Biochemist: What surface of the target, Embryo-specific 3 from Pentapetalae, does this 68-residue minibinder cover?

Target: MRNDANRFRRKMMKAVGFILLFALISISSQARSIIQNPQPNPIFKPKTNSTNHQNARTCSFTVEITTSCSSVRYTRDQISISFGDAYGNQVYAPRIDDPSIGTFERCSGDTFEIYGPCTYQICYLYLYRSGYDGWKPERVDVYGYNTRAVSFYYNVWIPADIWYGFDYCSSYAMR

Starting binder: MLTEQEENNKIGYVIRALALASGGIAKAPKSLDEMEKQVEAALKKGPEKPETREMLKKSREYVKELKQ

Folding the sequences together gives this model.
Amino acid sequence: MRNDANRFRRKMMKAVGFILLFALISISSQARSIIQNPQPNPIFKPKTNSTNHQNARTCSFTVEITTSCSSVRYTRDQISISFGDAYGNQVYAPRIDDPSIGTFERCSGDTFEIYGPCTYQICYLYLYRSGYDGWKPERVDVYGYNTRAVSFYYNVWIPADIWYGFDYCSSYAMR
Amino acid sequence: MLTEQEENNKIGYVIRALALASGGIAKAPKSLDEMEKQVEAALKKGPEKPETREMLKKSREYVKELKQ
Repeated sequence: MRNDANRFRRKMMKAVGFILLFALISISSQARSIIQNPQPNPIFKPKTNSTNHQNARTCSFTVEITTSCSSVRYTRDQISISFGDAYGNQVYAPRIDDPSIGTFERCSGDTFEIYGPCTYQICYLYLYRSGYDGWKPERVDVYGYNTRAVSFYYNVWIPADIWYGFDYCSSYAMR
Repeated sequence: MLTEQEENNKIGYVIRALALASGGIAKAPKSLDEMEKQVEAALKKGPEKPETREMLKKSREYVKELKQ
């Protein structure tokens, strides 16, 4: 009788854990992941230790990435992002994935705060993926100082080991 | 920063230049030496848009600075 209760409780705990995981996925569509200092990319190892972004013109960008419901269930691939304006101001984050919080799960949204130089209107964005799991983003939304919210629609599998994205800057009359 | 923020800005610039030269897809270099080779190869290929050609020339300078 007690063994049956423990087995039943273990099954209930698995079901509760699934519900909590689903609730965390729902919360993460509105929640934030904070990236204060981008970690070095293996191919771009800085000579100095990582420091805070304390130059005179550091800005914060909110980036929301929606993963398609047709993506893999989860990915442990390295995900990097680069975006910017038409005037030579760009933000680069060499690793935004975090397996410990389950970033980029199927049907999920992830919110990141990424720091970089202040920009004018964001008009290009690239994603990078390295690994074997695969990943299919649906959309990336970027919000920031001095830029209207802008969306980049993917709905494609990101090929491994390339920067894949959109550059609309030539379509803007920027001065 | 100083140094990290400026390095990341230059890396992002080069990434964009290579992507524009390749029609919106750029092979990610594994090192600064490979990045330099990709920039030189793209310049030798001769992108049609003058803006892309100028960005690649600037990228060559940035890669030199990043390697120091």

Structural biologist: It covers several strands and their neighboring loops, including the target's Gln90, Tyr92, Tyr126 and Trp163, mainly with its first helix and the following loop. All structures and binding effects here are predicted, not measured.

Biochemist: What about mutating binder asparagine 9 to lysine and lysine 27 to valine? Asn9 hydrogen-bonds to target Gln90; Lys27 grazes target Asp161 and Ile162.

Structural biologist: The pair is predicted to impair binding. No reliable placement emerges, and either mutation could be responsible.

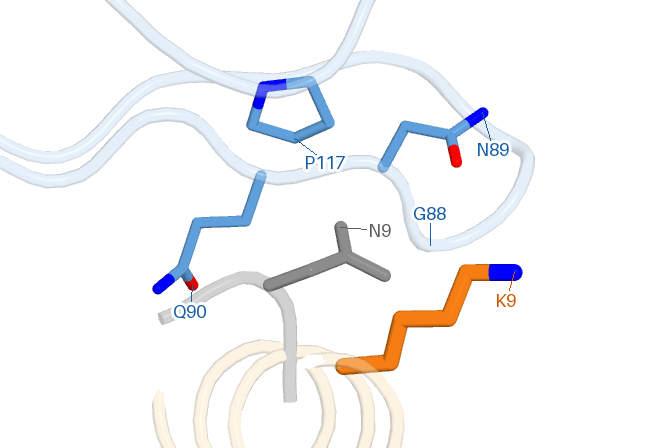
Asparagine 9 to lysine near target Gln90 and Pro117, with the old side chain gray, the new orange and target residues blue. Throughout, dashed lines are the polar contacts of just the one model drawn; the text goes by what most predictions agree on, which may be fewer bonds.

Biochemist: Tyr13 rests against target Gln90. What does tyrosine 13 to valine do?

Structural biologist: Predicted affinity decreases. The docking is uncertain, but valine may be too short to replace the ring's contact.

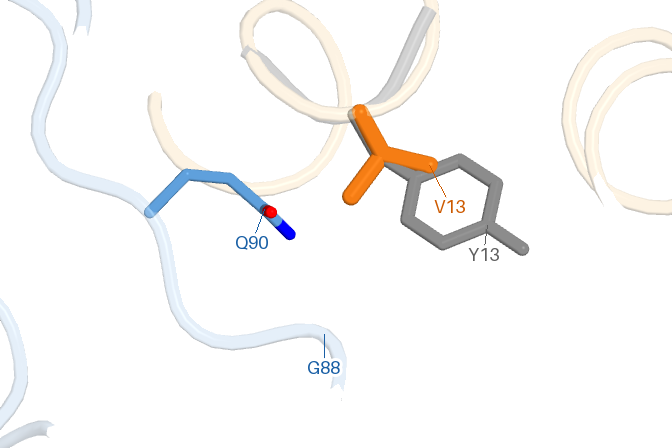
Tyrosine 13 to valine, overlaid on the earlier pose near target Gly88 and Gln90.

Biochemist: And alanine 26 to serine? This loop residue makes a backbone hydrogen bond with target Trp163.

Structural biologist: Predicted affinity increases greatly, making this the running best. The binder shifts, and Ser26 only brushes target Ile162 and Trp163. Those contacts don't explain the gain; perhaps serine favors a different loop shape.

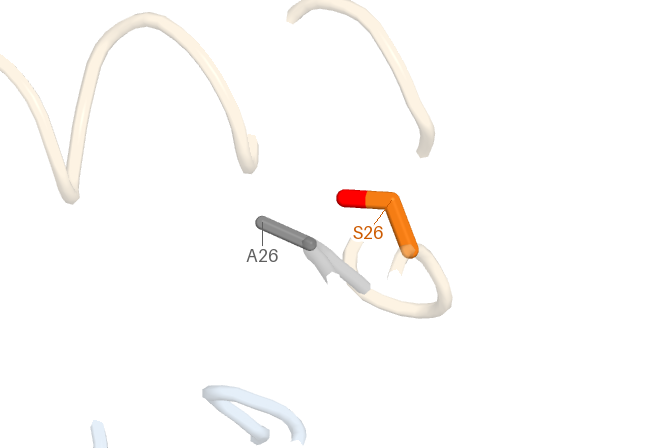
Alanine 26 to serine, with the old binder overlaid on the new pose.

Biochemist: Gln5, in the first helix, hydrogen-bonds to target Thr58 and lies against Gly116 and Pro117. What about glutamine 5 to glutamate?

Structural biologist: It is predicted to impair binding. The binder moves, and Glu5 keeps only the Thr58 bond, so the lost packing may go uncompensated here.

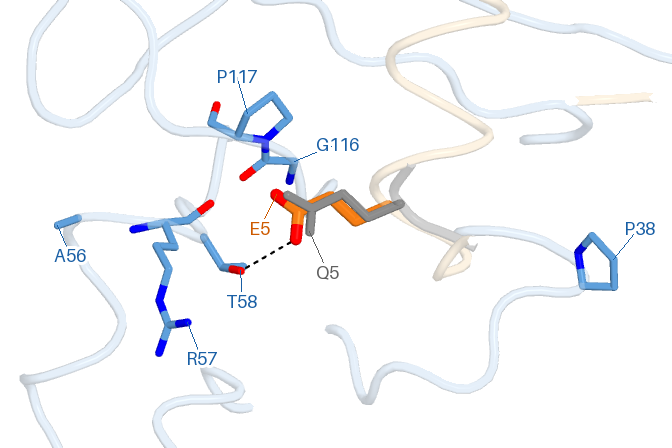
Glutamine 5 to glutamate near target Thr58, Gly116 and Pro117.

Biochemist: Leu66, in the third helix, has no consistent target contact. How does leucine 66 to glutamine fare?

Structural biologist: Predicted affinity decreases sharply, and the binder's placement becomes unreliable. Leucine may help hold the helices together, a job that suits polar glutamine poorly.

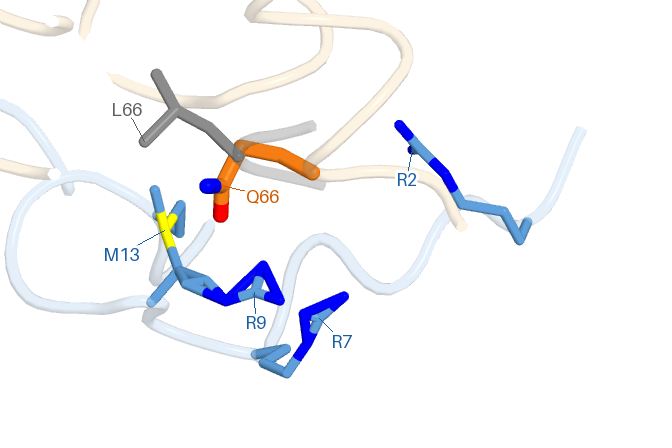
Leucine 66 to glutamine, overlaid on the earlier pose near target Arg2, Arg7, Arg9 and Met13.

Biochemist: Take lysine 27 to arginine with leucine 66 to isoleucine. Lys27 skims target Asp161 and Ile162, while Leu66 is off the interface.

Structural biologist: Together they are predicted to impair binding severely, with no dependable docking. Isoleucine suits helices less well than leucine, but arginine could also be responsible.

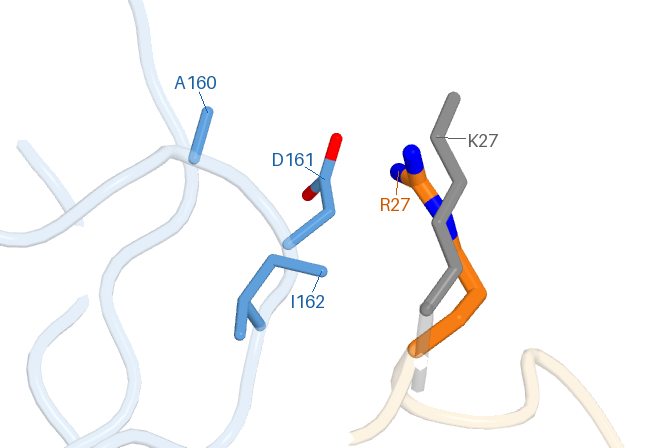
Lysine 27 to arginine near target Ala160, Asp161 and Ile162.

Biochemist: What about glutamate 6 to aspartate with lysine 64 to arginine? Glu6 grazes target His53, and Lys64 has no regular partner on the target.

Structural biologist: Predicted affinity decreases steeply, and the arrangement is uncertain. Both charges are preserved; aspartate's weaker helix preference might matter, though neither mutation is isolated.

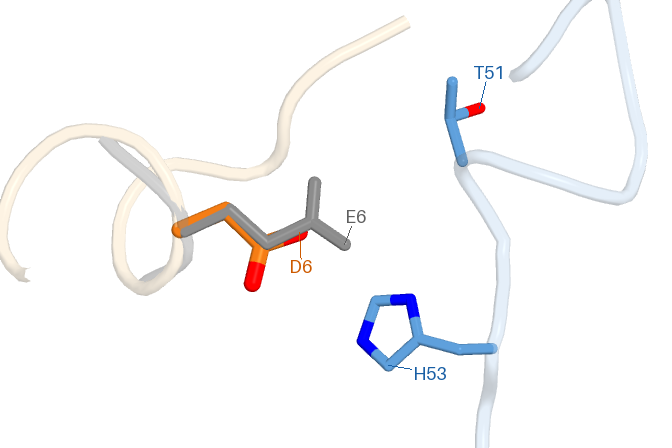
Glutamate 6 to aspartate, overlaid on the earlier pose near target Thr51 and His53.

Biochemist: In the running best, Leu32 of the second helix makes no lasting target contact. And leucine 32 to phenylalanine?

Structural biologist: This variant is predicted to impair binding greatly. The binder shifts without Phe32 gaining a steady partner, so its contacts offer no explanation.

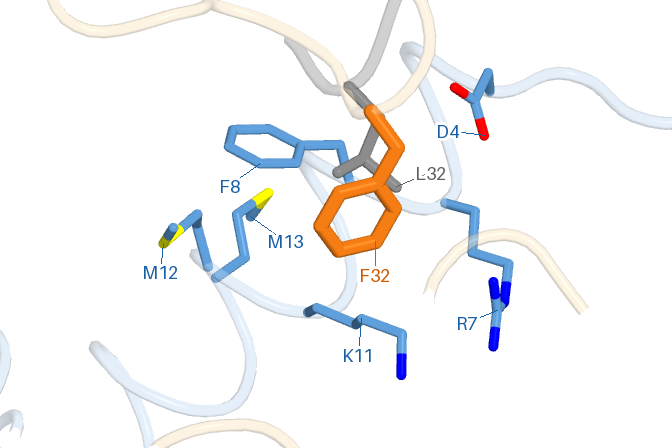
Leucine 32 to phenylalanine near target Arg7, Phe8 and Met12.

Biochemist: Asn9 lies against target Gln90 and hydrogen-bonds to its side chain and backbone. What does asparagine 9 to serine do?

Structural biologist: It is predicted to improve binding and becomes the running best. Ser9 still hydrogen-bonds to Gln90, though binder Tyr13 loses a contact with target Gly88 as the binder adjusts. A smaller polar side chain may let the helix settle more comfortably.

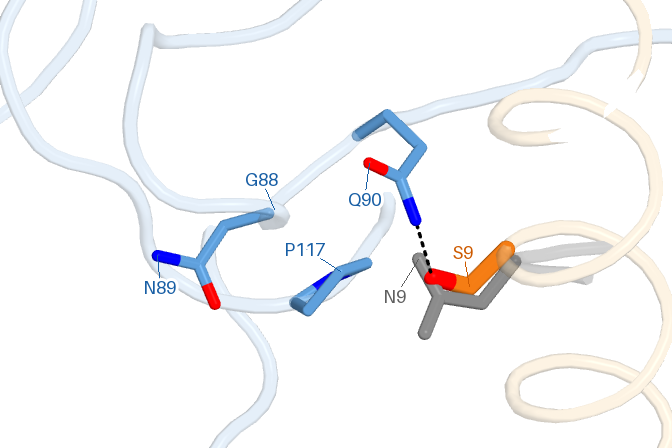
Asparagine 9 to serine near target Gly88, Asn89, Gln90 and Pro117.

Biochemist: Leu20 contacts target Asp167, and Pro29 contacts target Phe44. What about leucine 20 to asparagine with proline 29 to lysine?

Structural biologist: Predicted affinity decreases substantially, leaving no trustworthy placement. Both remove nonpolar contact surfaces, and losing proline may loosen the loop, but their effects can't be separated.

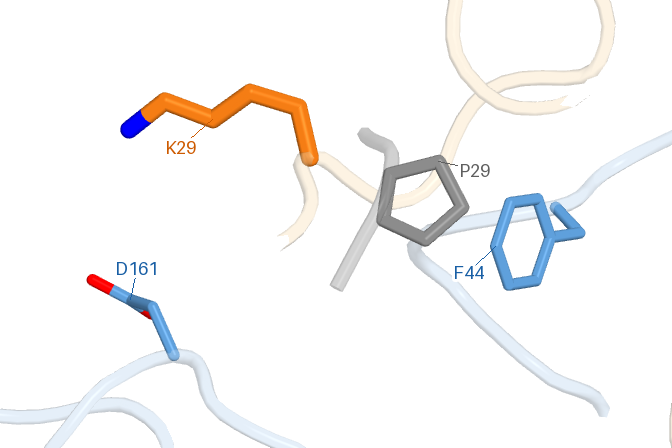
Proline 29 to lysine, overlaid on the earlier pose near target Phe44 and Asp161.

Biochemist: Suppose glutamine 5 to glutamate comes with alanine 19 to valine. Gln5 meets target Thr58, Gly116 and Pro117; Ala19 meets target Tyr126.

Structural biologist: Predicted affinity increases, and both mutations join the running best. Glu5 hydrogen-bonds to target His53 as well as Thr58, and Val19 offers Tyr126 a larger nonpolar side chain. The binder shifts, its Leu20 leaving target Asp167 and its Ile25 leaving target Tyr164. Glutamate alone fared worse before Ser9 was present, so context may matter, and neither mutation can claim the credit.

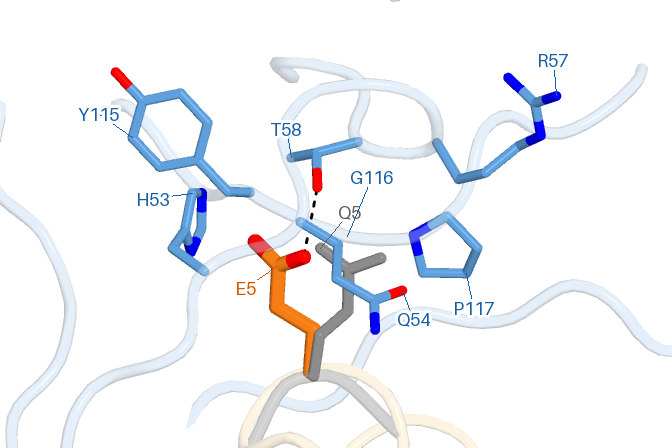
Glutamine 5 to glutamate near target His53, Thr58 and Pro117.

Biochemist: How about valine 63 to leucine with lysine 67 to leucine? Both sit in the third helix, without persistent target contacts.

Structural biologist: They are predicted to impair binding markedly. The binder moves, but neither leucine engages the target, leaving the cause unclear.

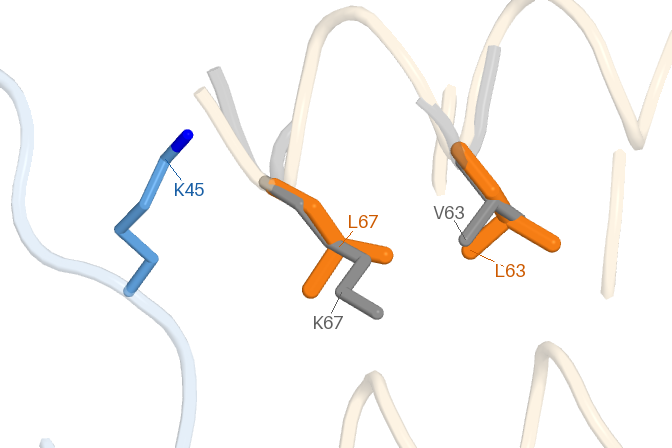
Valine 63 to leucine and lysine 67 to leucine, with target Lys45.

Biochemist: And lysine 67 to leucine alone, at that same noncontacting position?

Structural biologist: Predicted affinity again decreases sharply, so this mutation suffices for a large loss. The binder docks differently, with Leu67 still off the interface. Replacing a charge with a greasy side chain may disturb the binder's own packing.

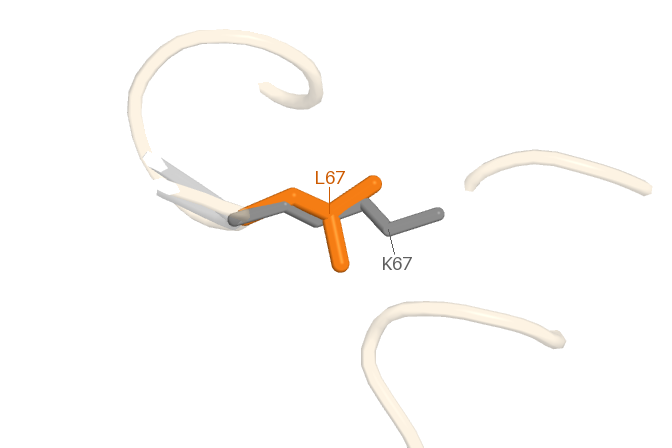
Lysine 67 to leucine, with the old binder overlaid on the new pose.

Biochemist: What about methionine 1 to glutamine with glutamate 5 to valine? Met1 has no stable target contact; Glu5 bonds to target His53 and Thr58.

Structural biologist: A large decrease in affinity is predicted. The binder adopts another orientation, in which neither new residue holds the target. Valine's side chain cannot hydrogen-bond, a plausible cause, although Gln1 may contribute.

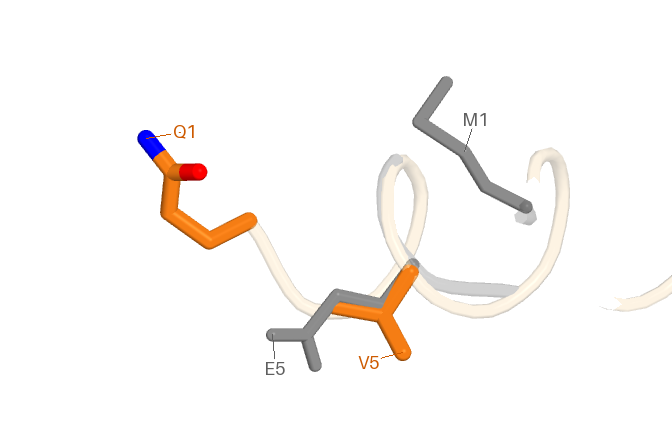
Methionine 1 to glutamine and glutamate 5 to valine, with the old binder overlaid on the new pose.

Biochemist: Take methionine 1 to arginine with valine 19 to tyrosine. Met1 is off the interface, while Val19 sits against target Tyr126.

Structural biologist: The pair is predicted to impair binding heavily, and no convincing docking emerges. Tyrosine may be too bulky where alanine and valine fit, but Arg1 isn't ruled out.

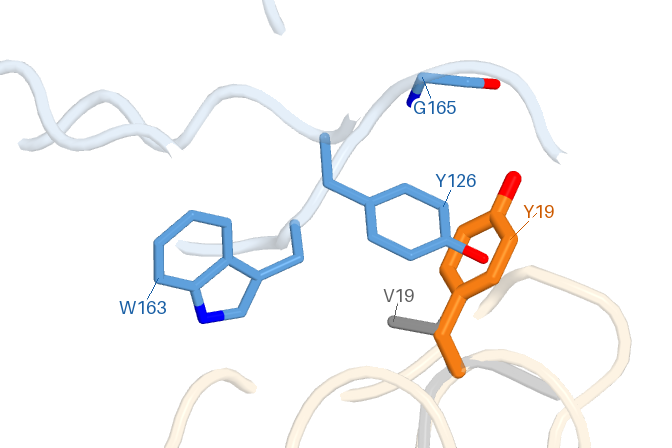
Valine 19 to tyrosine, overlaid on the earlier pose near target Tyr126, Trp163 and Gly165.

Biochemist: Ile15 nestles against target Tyr92 and Trp163. What does isoleucine 15 to glutamine do?

Structural biologist: Predicted affinity decreases greatly. The binder takes up a different position, with Gln15 hydrogen-bonding to target Glu64. A polar amide probably replaces isoleucine poorly against those aromatic rings.

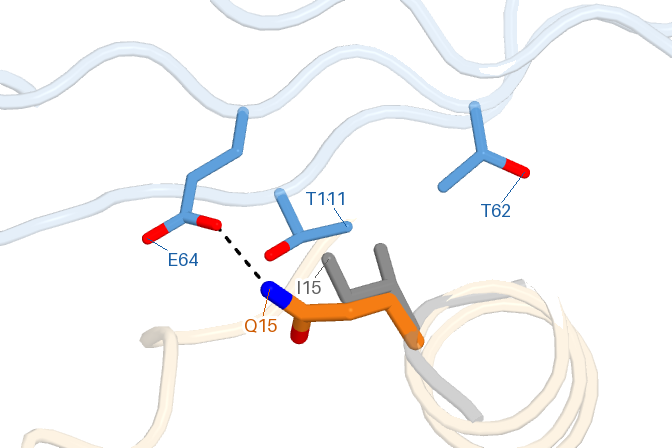
Isoleucine 15 to glutamine near target Thr62, Glu64 and Thr111, with the old binder overlaid on the new pose.

Biochemist: And lysine 27 to tyrosine, where lysine lightly contacts target Asp161 and Ile162?

Structural biologist: It is predicted to impair binding. The binder shifts and Tyr27 leans on Ile162, which perhaps fails to offset losing a positive charge near Asp161. Charge may not be everything, since the variant containing Arg27 also lost ground.

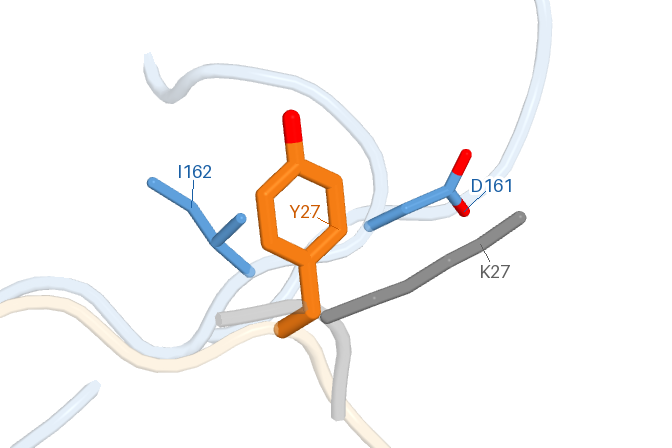
Lysine 27 to tyrosine near target Asp161 and Ile162.

Biochemist: Which design is best overall?

Structural biologist: The one carrying Glu5, Ser9, Val19 and Ser26. Its interface is confidently modelled, and its predicted binding is far better than the starting design's.

Final binder: MLTEEEENSKIGYVIRALVLASGGISKAPKSLDEMEKQVEAALKKGPEKPETREMLKKSREYVKELKQ

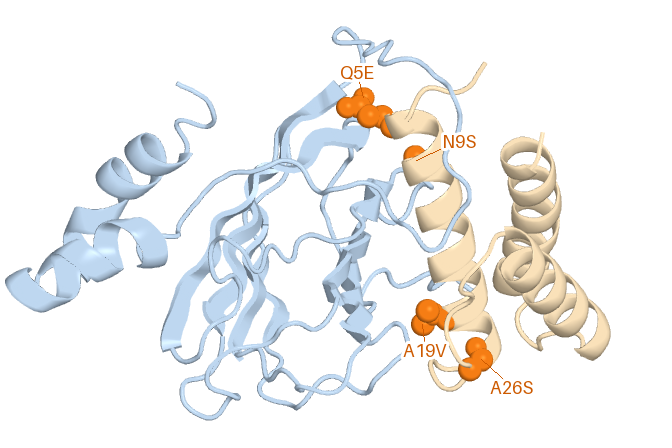
The final complex, with the target pale blue, the binder pale orange and the mutated side chains as orange spheres.

Biochemist: So what does this target want from a binder?

Structural biologist: The predictions favor a first helix with polar groups at one end: Glu5, in this combination, for target His53 and Thr58, and small Ser9 for target Gln90, which binder Tyr13 also covers. Binder Asn8, Ile11 and Ile15 meet target Tyr92, with nonpolar Ile15 reaching Trp163 and compact Val19 meeting Tyr126. Binder Arg16 lies along target Tyr124, Tyr126 and Cys169 and forms a salt bridge with Asp167. In the binder's loop, serine is favored at 26, while Ala28 contacts target Tyr128 and makes a backbone bond with Asp161.

They argue against valine at binder position 13, glutamine at 15, tyrosine at 27 and, less certainly, valine at 5 or a bulky ring at 19. They also favor keeping the binder's Leu32, Leu66 and Lys67, even though these make no steady contact with the target.